# Substitutions in a minibinder against a C_GCAxxG_C_C family protein

The target is a C_GCAxxG_C_C family protein from Candidatus Scalindua sp.

Target sequence: MSFPERAKDNYIKGFACAESILHAIRDEGIIGKFPDEVLKCSSGFGTGIGGSGGICGAITGSVMSIGLKYGRVDVNGHNKQTFEKVSEFLEGFQKRYHKQNCIDLTKTWREKGKFKTPERKKFCSAIVQFAASVLERIL

Starting binder: MLERLERIRRKIETATEEEAEAVWDELFDANEEMIKNGPDLVEEVDELFLMMLDDFDPEDELDQ

This is the structural model for those sequences.
Amino acid sequence: MSFPERAKDNYIKGFACAESILHAIRDEGIIGKFPDEVLKCSSGFGTGIGGSGGICGAITGSVMSIGLKYGRVDVNGHNKQTFEKVSEFLEGFQKRYHKQNCIDLTKTWREKGKFKTPERKKFCSAIVQFAASVLERIL
Amino acid sequence: MLERLERIRRKIETATEEEAEAVWDELFDANEEMIKNGPDLVEEVDELFLMMLDDFDPEDELDQ
């Protein structure tokens, strides 16, 4: 099973978008070991940051993953590469999904009253899968 | 892929509610293939999702 397919399956199992990506990173060993606290930190990004319709968790989870590999803990550490990798991710994501916010990506589903359906969940699982495929090329 | 999407479009226009699940499956499979092969025909796939939502009501279920 590929890393993108793992992320998709994690979302289908019930993880939020960001959790799905971070769990797949750990399951597939993409970055190596990291503490479970990172997984807990991803949980609040569901449904566009705590259900607000903000930035899609597939994006925020991917940004967290980039930070795990390229990020810094010291203010004197380099941060330019991290920003460049995030920009590269967003450019790749934009090739399929022209919006970044959960509310915009799911606009028609919400307008039709169908946000809480298995089909919408499957639609969002495809967003997670694509984001993971972009992330895989970046990490 | 374009011919595949055209066939799906025709099924959306003619399918019954009992056939809707199979048409949803075909649409999701086509979208997955597009994602795996590199995004192409994005607007065409997105139009089909809009058509499905107009023609077939997904079953309401639990949320996240």
């Amino acid at each position: 099973m590929s890393f993108p397919e793992r992320a998709k399956d994690n979302y289908i199992k019930g993880f939020a978008c960001a959790e799905s990506i971070l769990h797949a990173i750990r399951d597939e060993g993409i970055i190596g070991k990291f503490p479970d606290e990172v997984l807990k930190c991803s949980s609040g990004f569901g449904t566009g940051i705590g259900g607000s319709g903000g930035i899609c968790g597939a994006i925020t989870g991917s940004v967290m993953s980039i930070g795990l590999k390229y990020g810094r803990v010291d203010v004197n550490g380099h941060n330019k590469q991290t920003f460049e990798k995030v920009s590269e991710f967003l450019e790749g994501f934009q090739k399929r999904y022209h919006k970044q916010n959960c509310i915009d990506l799911t606009k028609t589903w919400r307008e039709k009253g169908k946000f809480k359906t298995p089909e919408r969940k499957k639609f969002c699982s495809a967003i997670v899968q694509f984001a993971a495929s972009v992330l895989e090329r970046i990490l | 892929m374009l011919e595949r999407l055209e066939r799906i479009r025709r099924k959306i226009e003619t399918a019954t509610e009992e056939e809707a699940e199979a048409v949803w499956d075909e649409l999701f499979d086509a979208n997955e293939e597009m994602i795996k092969n590199g995004p192409d025909l994005v607007e065409e796939v997105d139009e089909l999702f809009l058509m499905m939502l107009d023609d077939f009501d997904p079953e309401d279920e639990l949320d996240q």

Every structure and binding outcome described here is computed rather than measured.

## N31->Y + E61->Q

Given N31->Y + E61->Q, the variant is expected to surpass the starting design in binding. In binder helix 2, N31 hydrogen-bonds to target R96. The larger Y31 instead lays its ring against target F123 and A126 and hydrogen-bonds to Y97 and the F123 backbone. In the binder's tail, Q61 gains a backbone hydrogen bond with target K116. Either substitution could contribute, and this variant becomes the working design.

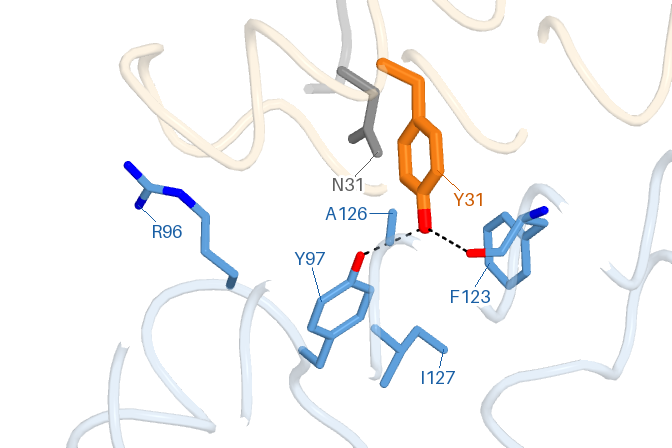
N31->Y, with the old side chain gray, the new one orange, and target R96, Y97, F123, A126 and I127 blue. Here and below, any dashes link polar atoms that lie close in one sampled model; some don't hold up in repeat predictions, and the text doesn't count them.

## F49->W + D60->F

Carrying F49->W + D60->F, the modelled complex appears far less stable than that of the working design. Binder F49, in helix 3, rests against target W109 and F123, while D60 in the tail only grazes the target loop around K114. The variant cannot be placed reliably, so crowding by the larger tryptophan is only a guess. Neither substitution is kept.

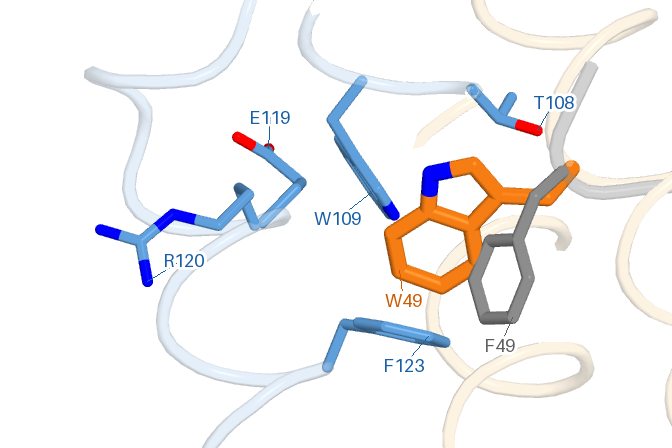
F49->W, overlaid on the earlier pose, with target T108, W109, E119, R120 and F123.

## L50->A + Q61->Y

With L50->A + Q61->Y, the binder forms a predicted interaction that roughly matches that of the working design. Alanine gives up most of the helix 3 leucine's packing against target T108 and K112, and the tail tyrosine loses the backbone bond to target K116. These contacts seem dispensable. The working design is unchanged.

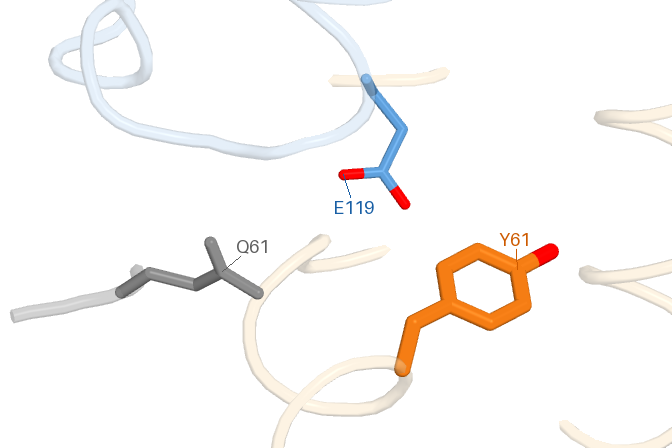
Q61->Y, with the old binder overlaid on the new pose, beside target E119.

## F28->M + Q61->E

When it comes to F28->M + Q61->E, predicted binding gets worse. In binder helix 2, F28 lies against target E119, K122 and F123. Methionine trades F123 for W109, and its flexible chain may fill this space less well than a ring. E61 loses the backbone bond to target K116, but Y61 did so without evident cost, which casts more suspicion on M28. Both substitutions are dropped.

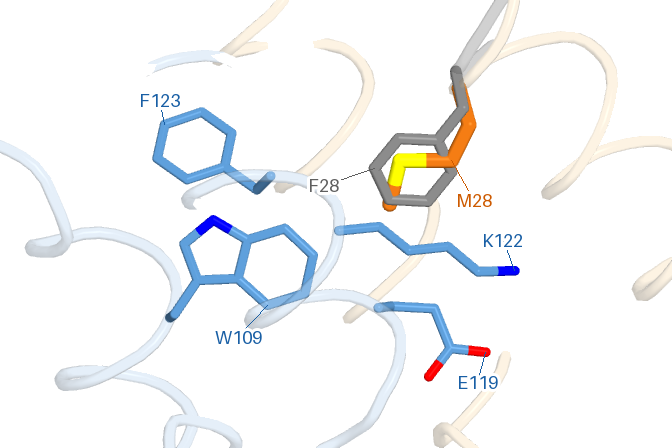
F28->M among target W109, E119, K122 and F123.

## E32->F + L50->K

Given E32->F + L50->K, the variant is expected to bind better than the working design. Binder position 32, in helix 2, exchanges a salt bridge with target K8 for packing against K8, K122 and A126. Lysines have long hydrocarbon stems, so a ring can suit a patch that looks purely charged. In helix 3, binder K50 packs against target T108 but no longer K112. Both substitutions are carried forward.

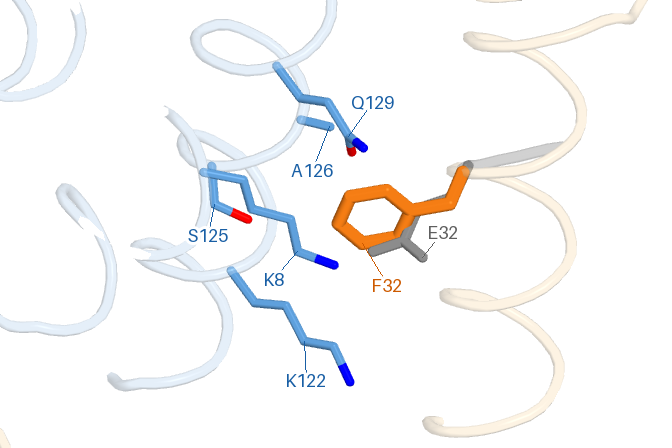
E32->F with target K8, K122, S125, A126 and Q129.

## I35->V + V42->I

Carrying I35->V + V42->I, the complex is predicted to be more stable than that of the working design. The smaller V35 in binder helix 2 stops packing against target R96 but keeps a backbone hydrogen bond to it, along with contacts to Y97 and F130. In helix 3, the larger I42 meets target Y97, where valine met R96. Together they may fit more snugly around Y97, and both enter the working design.

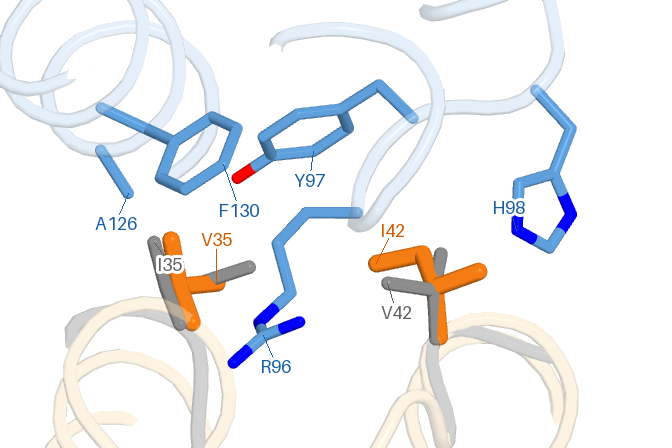
I35->V + V42->I with target R96, Y97, H98, A126 and F130.

## K36->I + P39->E

With K36->I + P39->E, the computed interaction is far weaker than that of the working design. Neither binder position, late in helix 2 and in the following loop, makes much target contact before or after. Elsewhere, binder M34 loses its backbone bond to target R96, and binder P58 its packing against target K114. Local contacts do not explain the drop, though removing a rigid proline might loosen the turn. The pair is discarded.

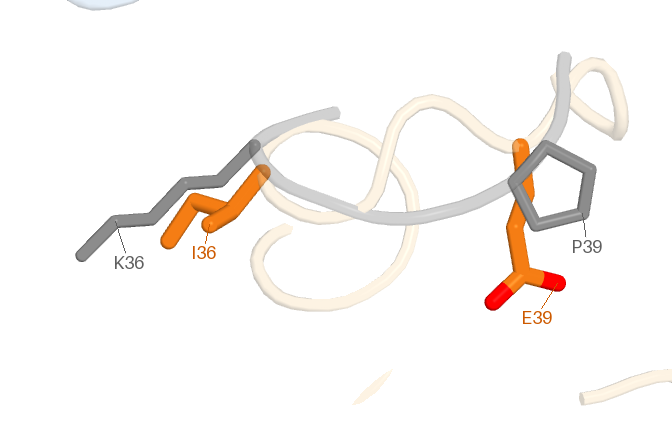
K36->I + P39->E, with no target residue near enough to draw.

## L53->K + D60->S

As for L53->K + D60->S, predicted binding gets much worse. L53 in binder helix 3 nestles against target W109, K112 and K114, and D60 in the tail by now forms a salt bridge with K114. No dependable arrangement emerges for the variant, but adding a positive charge and removing a negative one plausibly disfavors this lysine-rich surface. The working design stands.

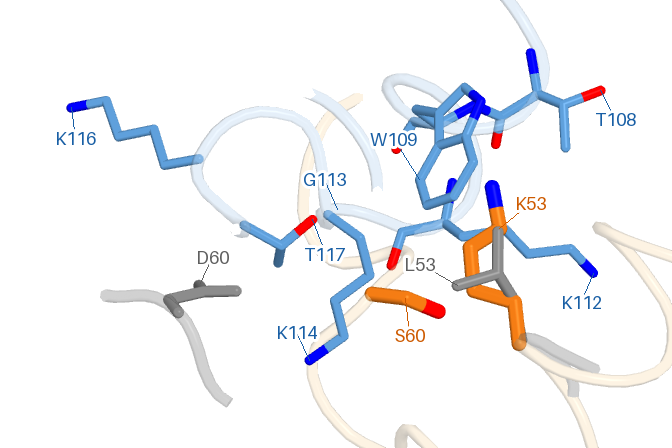
L53->K + D60->S, overlaid on the earlier pose, with target T108, W109, K112, G113, K114, K116 and T117.

## K36->I + D46->E

Given K36->I + D46->E, the variant is expected to fall far short of the working design. D46 in binder helix 3 hydrogen-bonds to target T108, whereas glutamate, one carbon longer, finds no lasting partner. Nor does I36, and binder I42 loses its contact with target Y97. Both variants containing I36 fare badly, but neither isolates its effect. Nothing is carried forward.

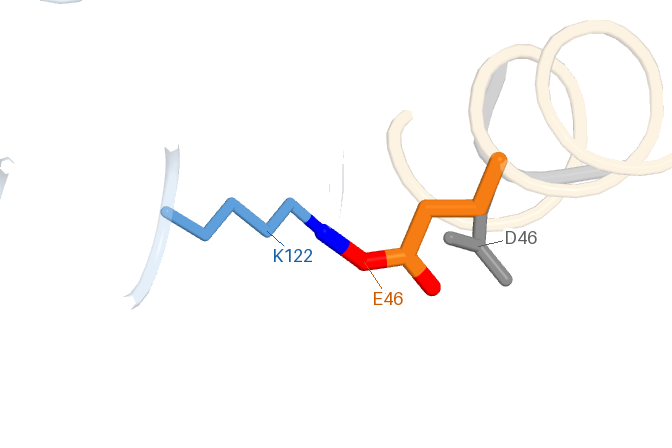
D46->E, with the old binder overlaid on the new pose, and target K122.

## Y31->N + D40->V

Carrying Y31->N + D40->V, the modelled complex appears far less stable than that of the working design. Binder N31 returns to target R96, giving up the tyrosine's contacts with Y97, F123 and A126. In the binder loop, valine cannot replace the hydrogen bond from D40 to target H98. Binder M34 and V35 also lose their backbone bonds to R96. This supports a role for Y31 without separating it from D40, and both stay in place.

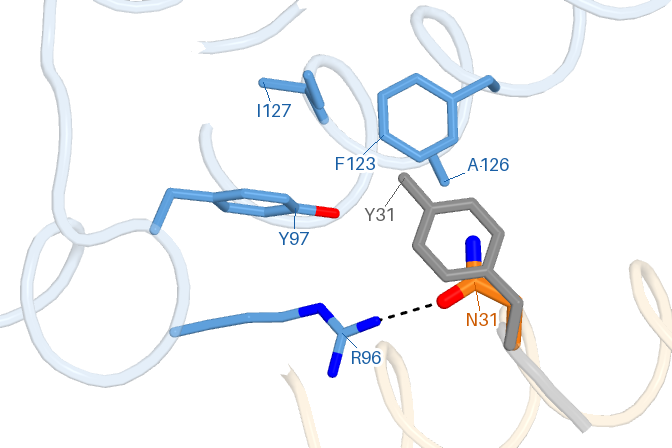
Y31->N with target R96, Y97, F123, A126 and I127.

## D57->G + L62->I

With D57->G + L62->I, the binder's predicted interaction is about as strong as that of the working design. In the tail, glycine removes a salt bridge to target K114, and isoleucine only brushes target K116, where leucine made a backbone bond and packed against K116, T117 and K121. The contacts do not explain this tolerance, although a flexible tail may gain little from them. The variant is not adopted.

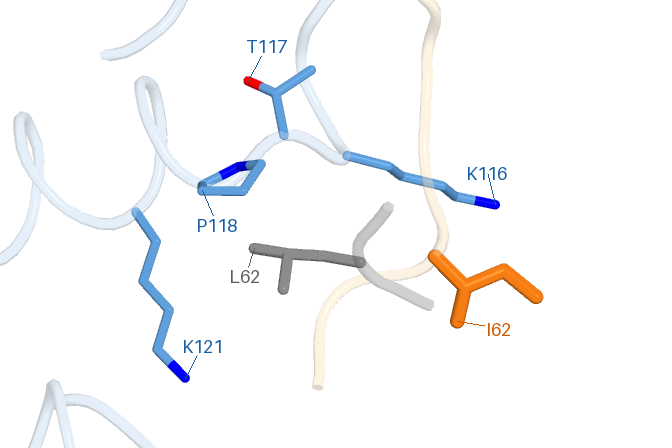
L62->I beside target K116, T117, P118 and K121.

## M34->Q + I42->R

When it comes to M34->Q + I42->R, computed binding gets worse. Q34 in binder helix 2 preserves the backbone bond to target R96, and R42 in helix 3 packs against target Y97 and H98. However, binder D46 and D60 lose their bonds to target T108 and K114, respectively. A long, positive side chain near target R96 may shift the binder unfavorably. Neither substitution is retained.

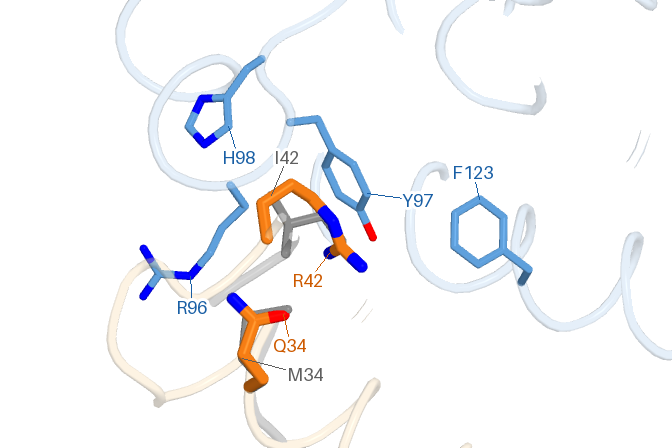
M34->Q + I42->R with target R96, Y97, H98 and F123.

## D40->A + D54->E

Given D40->A + D54->E, the variant is expected to bind less well than the working design. A40 in the binder loop touches target R96 but lacks the hydrogen bond to H98, while E54 in helix 3 maintains the salt bridge to target K112. The missing H98 bond is the likelier cause, consistent with the V40 variant. Both aspartates stay.

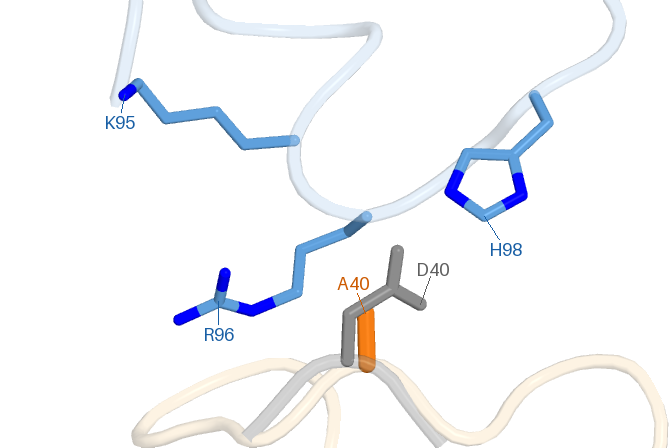
D40->A near target K95, R96 and H98.

## K50->G + Q64->H

Carrying K50->G + Q64->H, the modelled complex appears about as stable as that of the working design. Binder K50 now only skims target T108 and K112, as does glycine, and the binder's last residue loses just a glancing contact with target K116. As with alanine earlier, the side chain at position 50 seems to matter little. The working design remains as it is.

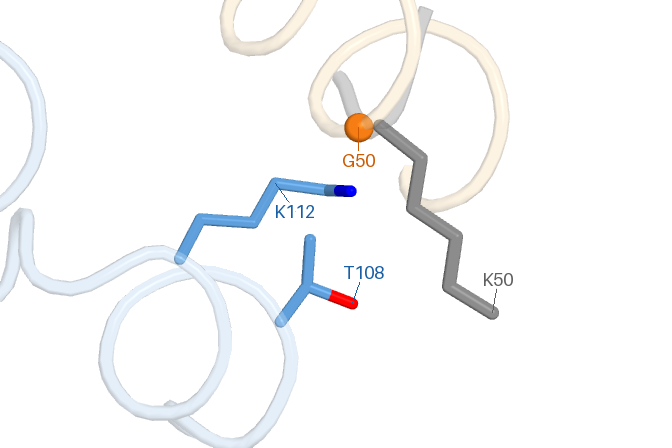
K50->G beside target T108 and K112.

## W24->K + L53->E

With W24->K + L53->E, the predicted interaction is far weaker than that of the working design. W24 in binder helix 2 and L53 in helix 3 both press against target W109, and W24 also meets target E119. The variant's placement is too uncertain to assign contacts. Variants with either charge at position 53 fare badly, suggesting that W109 needs nonpolar neighbors, though each carries a second substitution. The pair is dropped.

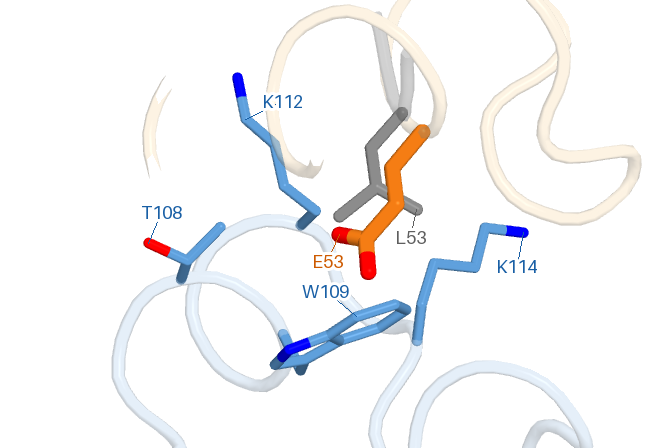
L53->E, overlaid on the earlier pose, with target T108, W109, K112 and K114.

## F32->L + V35->E

As for F32->L + V35->E, predicted binding gets much worse. In binder helix 2, L32 keeps target A126 but no longer reaches K8 or K122. E35 gains a hydrogen bond to target Y97, yet places a charge against nonpolar A126 and F130, where shedding water may cost more than the bond repays. Neither substitution is kept.

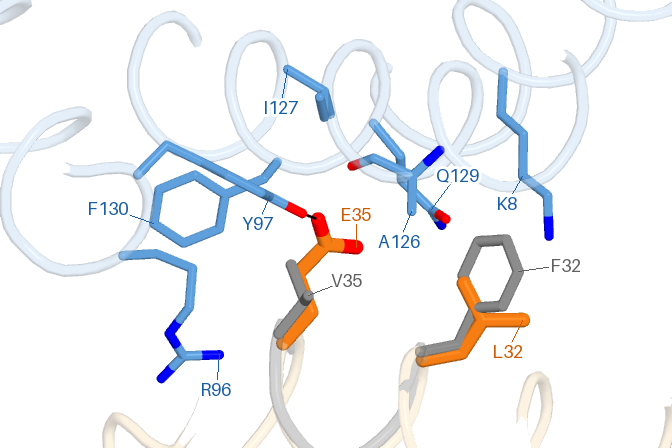
F32->L + V35->E with target K8, R96, Y97, A126, I127, Q129 and F130.

## The resulting design

The best design carries N31->Y + E32->F + I35->V + V42->I + L50->K + E61->Q and is predicted to bind far better than the start, with a confidently modelled interface.

Final binder: MLERLERIRRKIETATEEEAEAVWDELFDAYFEMVKNGPDLIEEVDELFKMMLDDFDPEDQLDQ

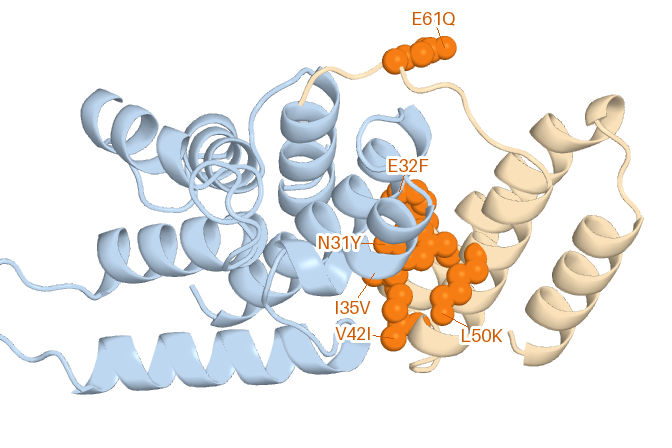
The whole final complex, with the target pale blue, the binder pale orange, and side chains that differ from the start as orange spheres.

## What this target wants from a binder

Because the substitutions come in pairs, preferences at single positions are inferences. The predictions favor an aromatic face on binder helix 2: W24 against target W109, F28 against F123, Y31 bonding to Y97 and the F123 backbone, and F32 against K8, K122 and A126. They also favor compact, branched V35 and I42 around target Y97, and nonpolar F49 and L53 beside target W109.

Around this core, the favored design uses the short acids D40 and D46 to reach target H98 and T108, and D54 and D60 to pair with target K112 and K114. Binder position 50 and much of the tail appear tolerant.

The predictions argue against charges at binder positions 24, 35, 42 and 53, loss of the rings at 28, 31 and 32, and extra bulk at 49. They also suggest caution at binder K36 and P39, even though these hardly meet the target.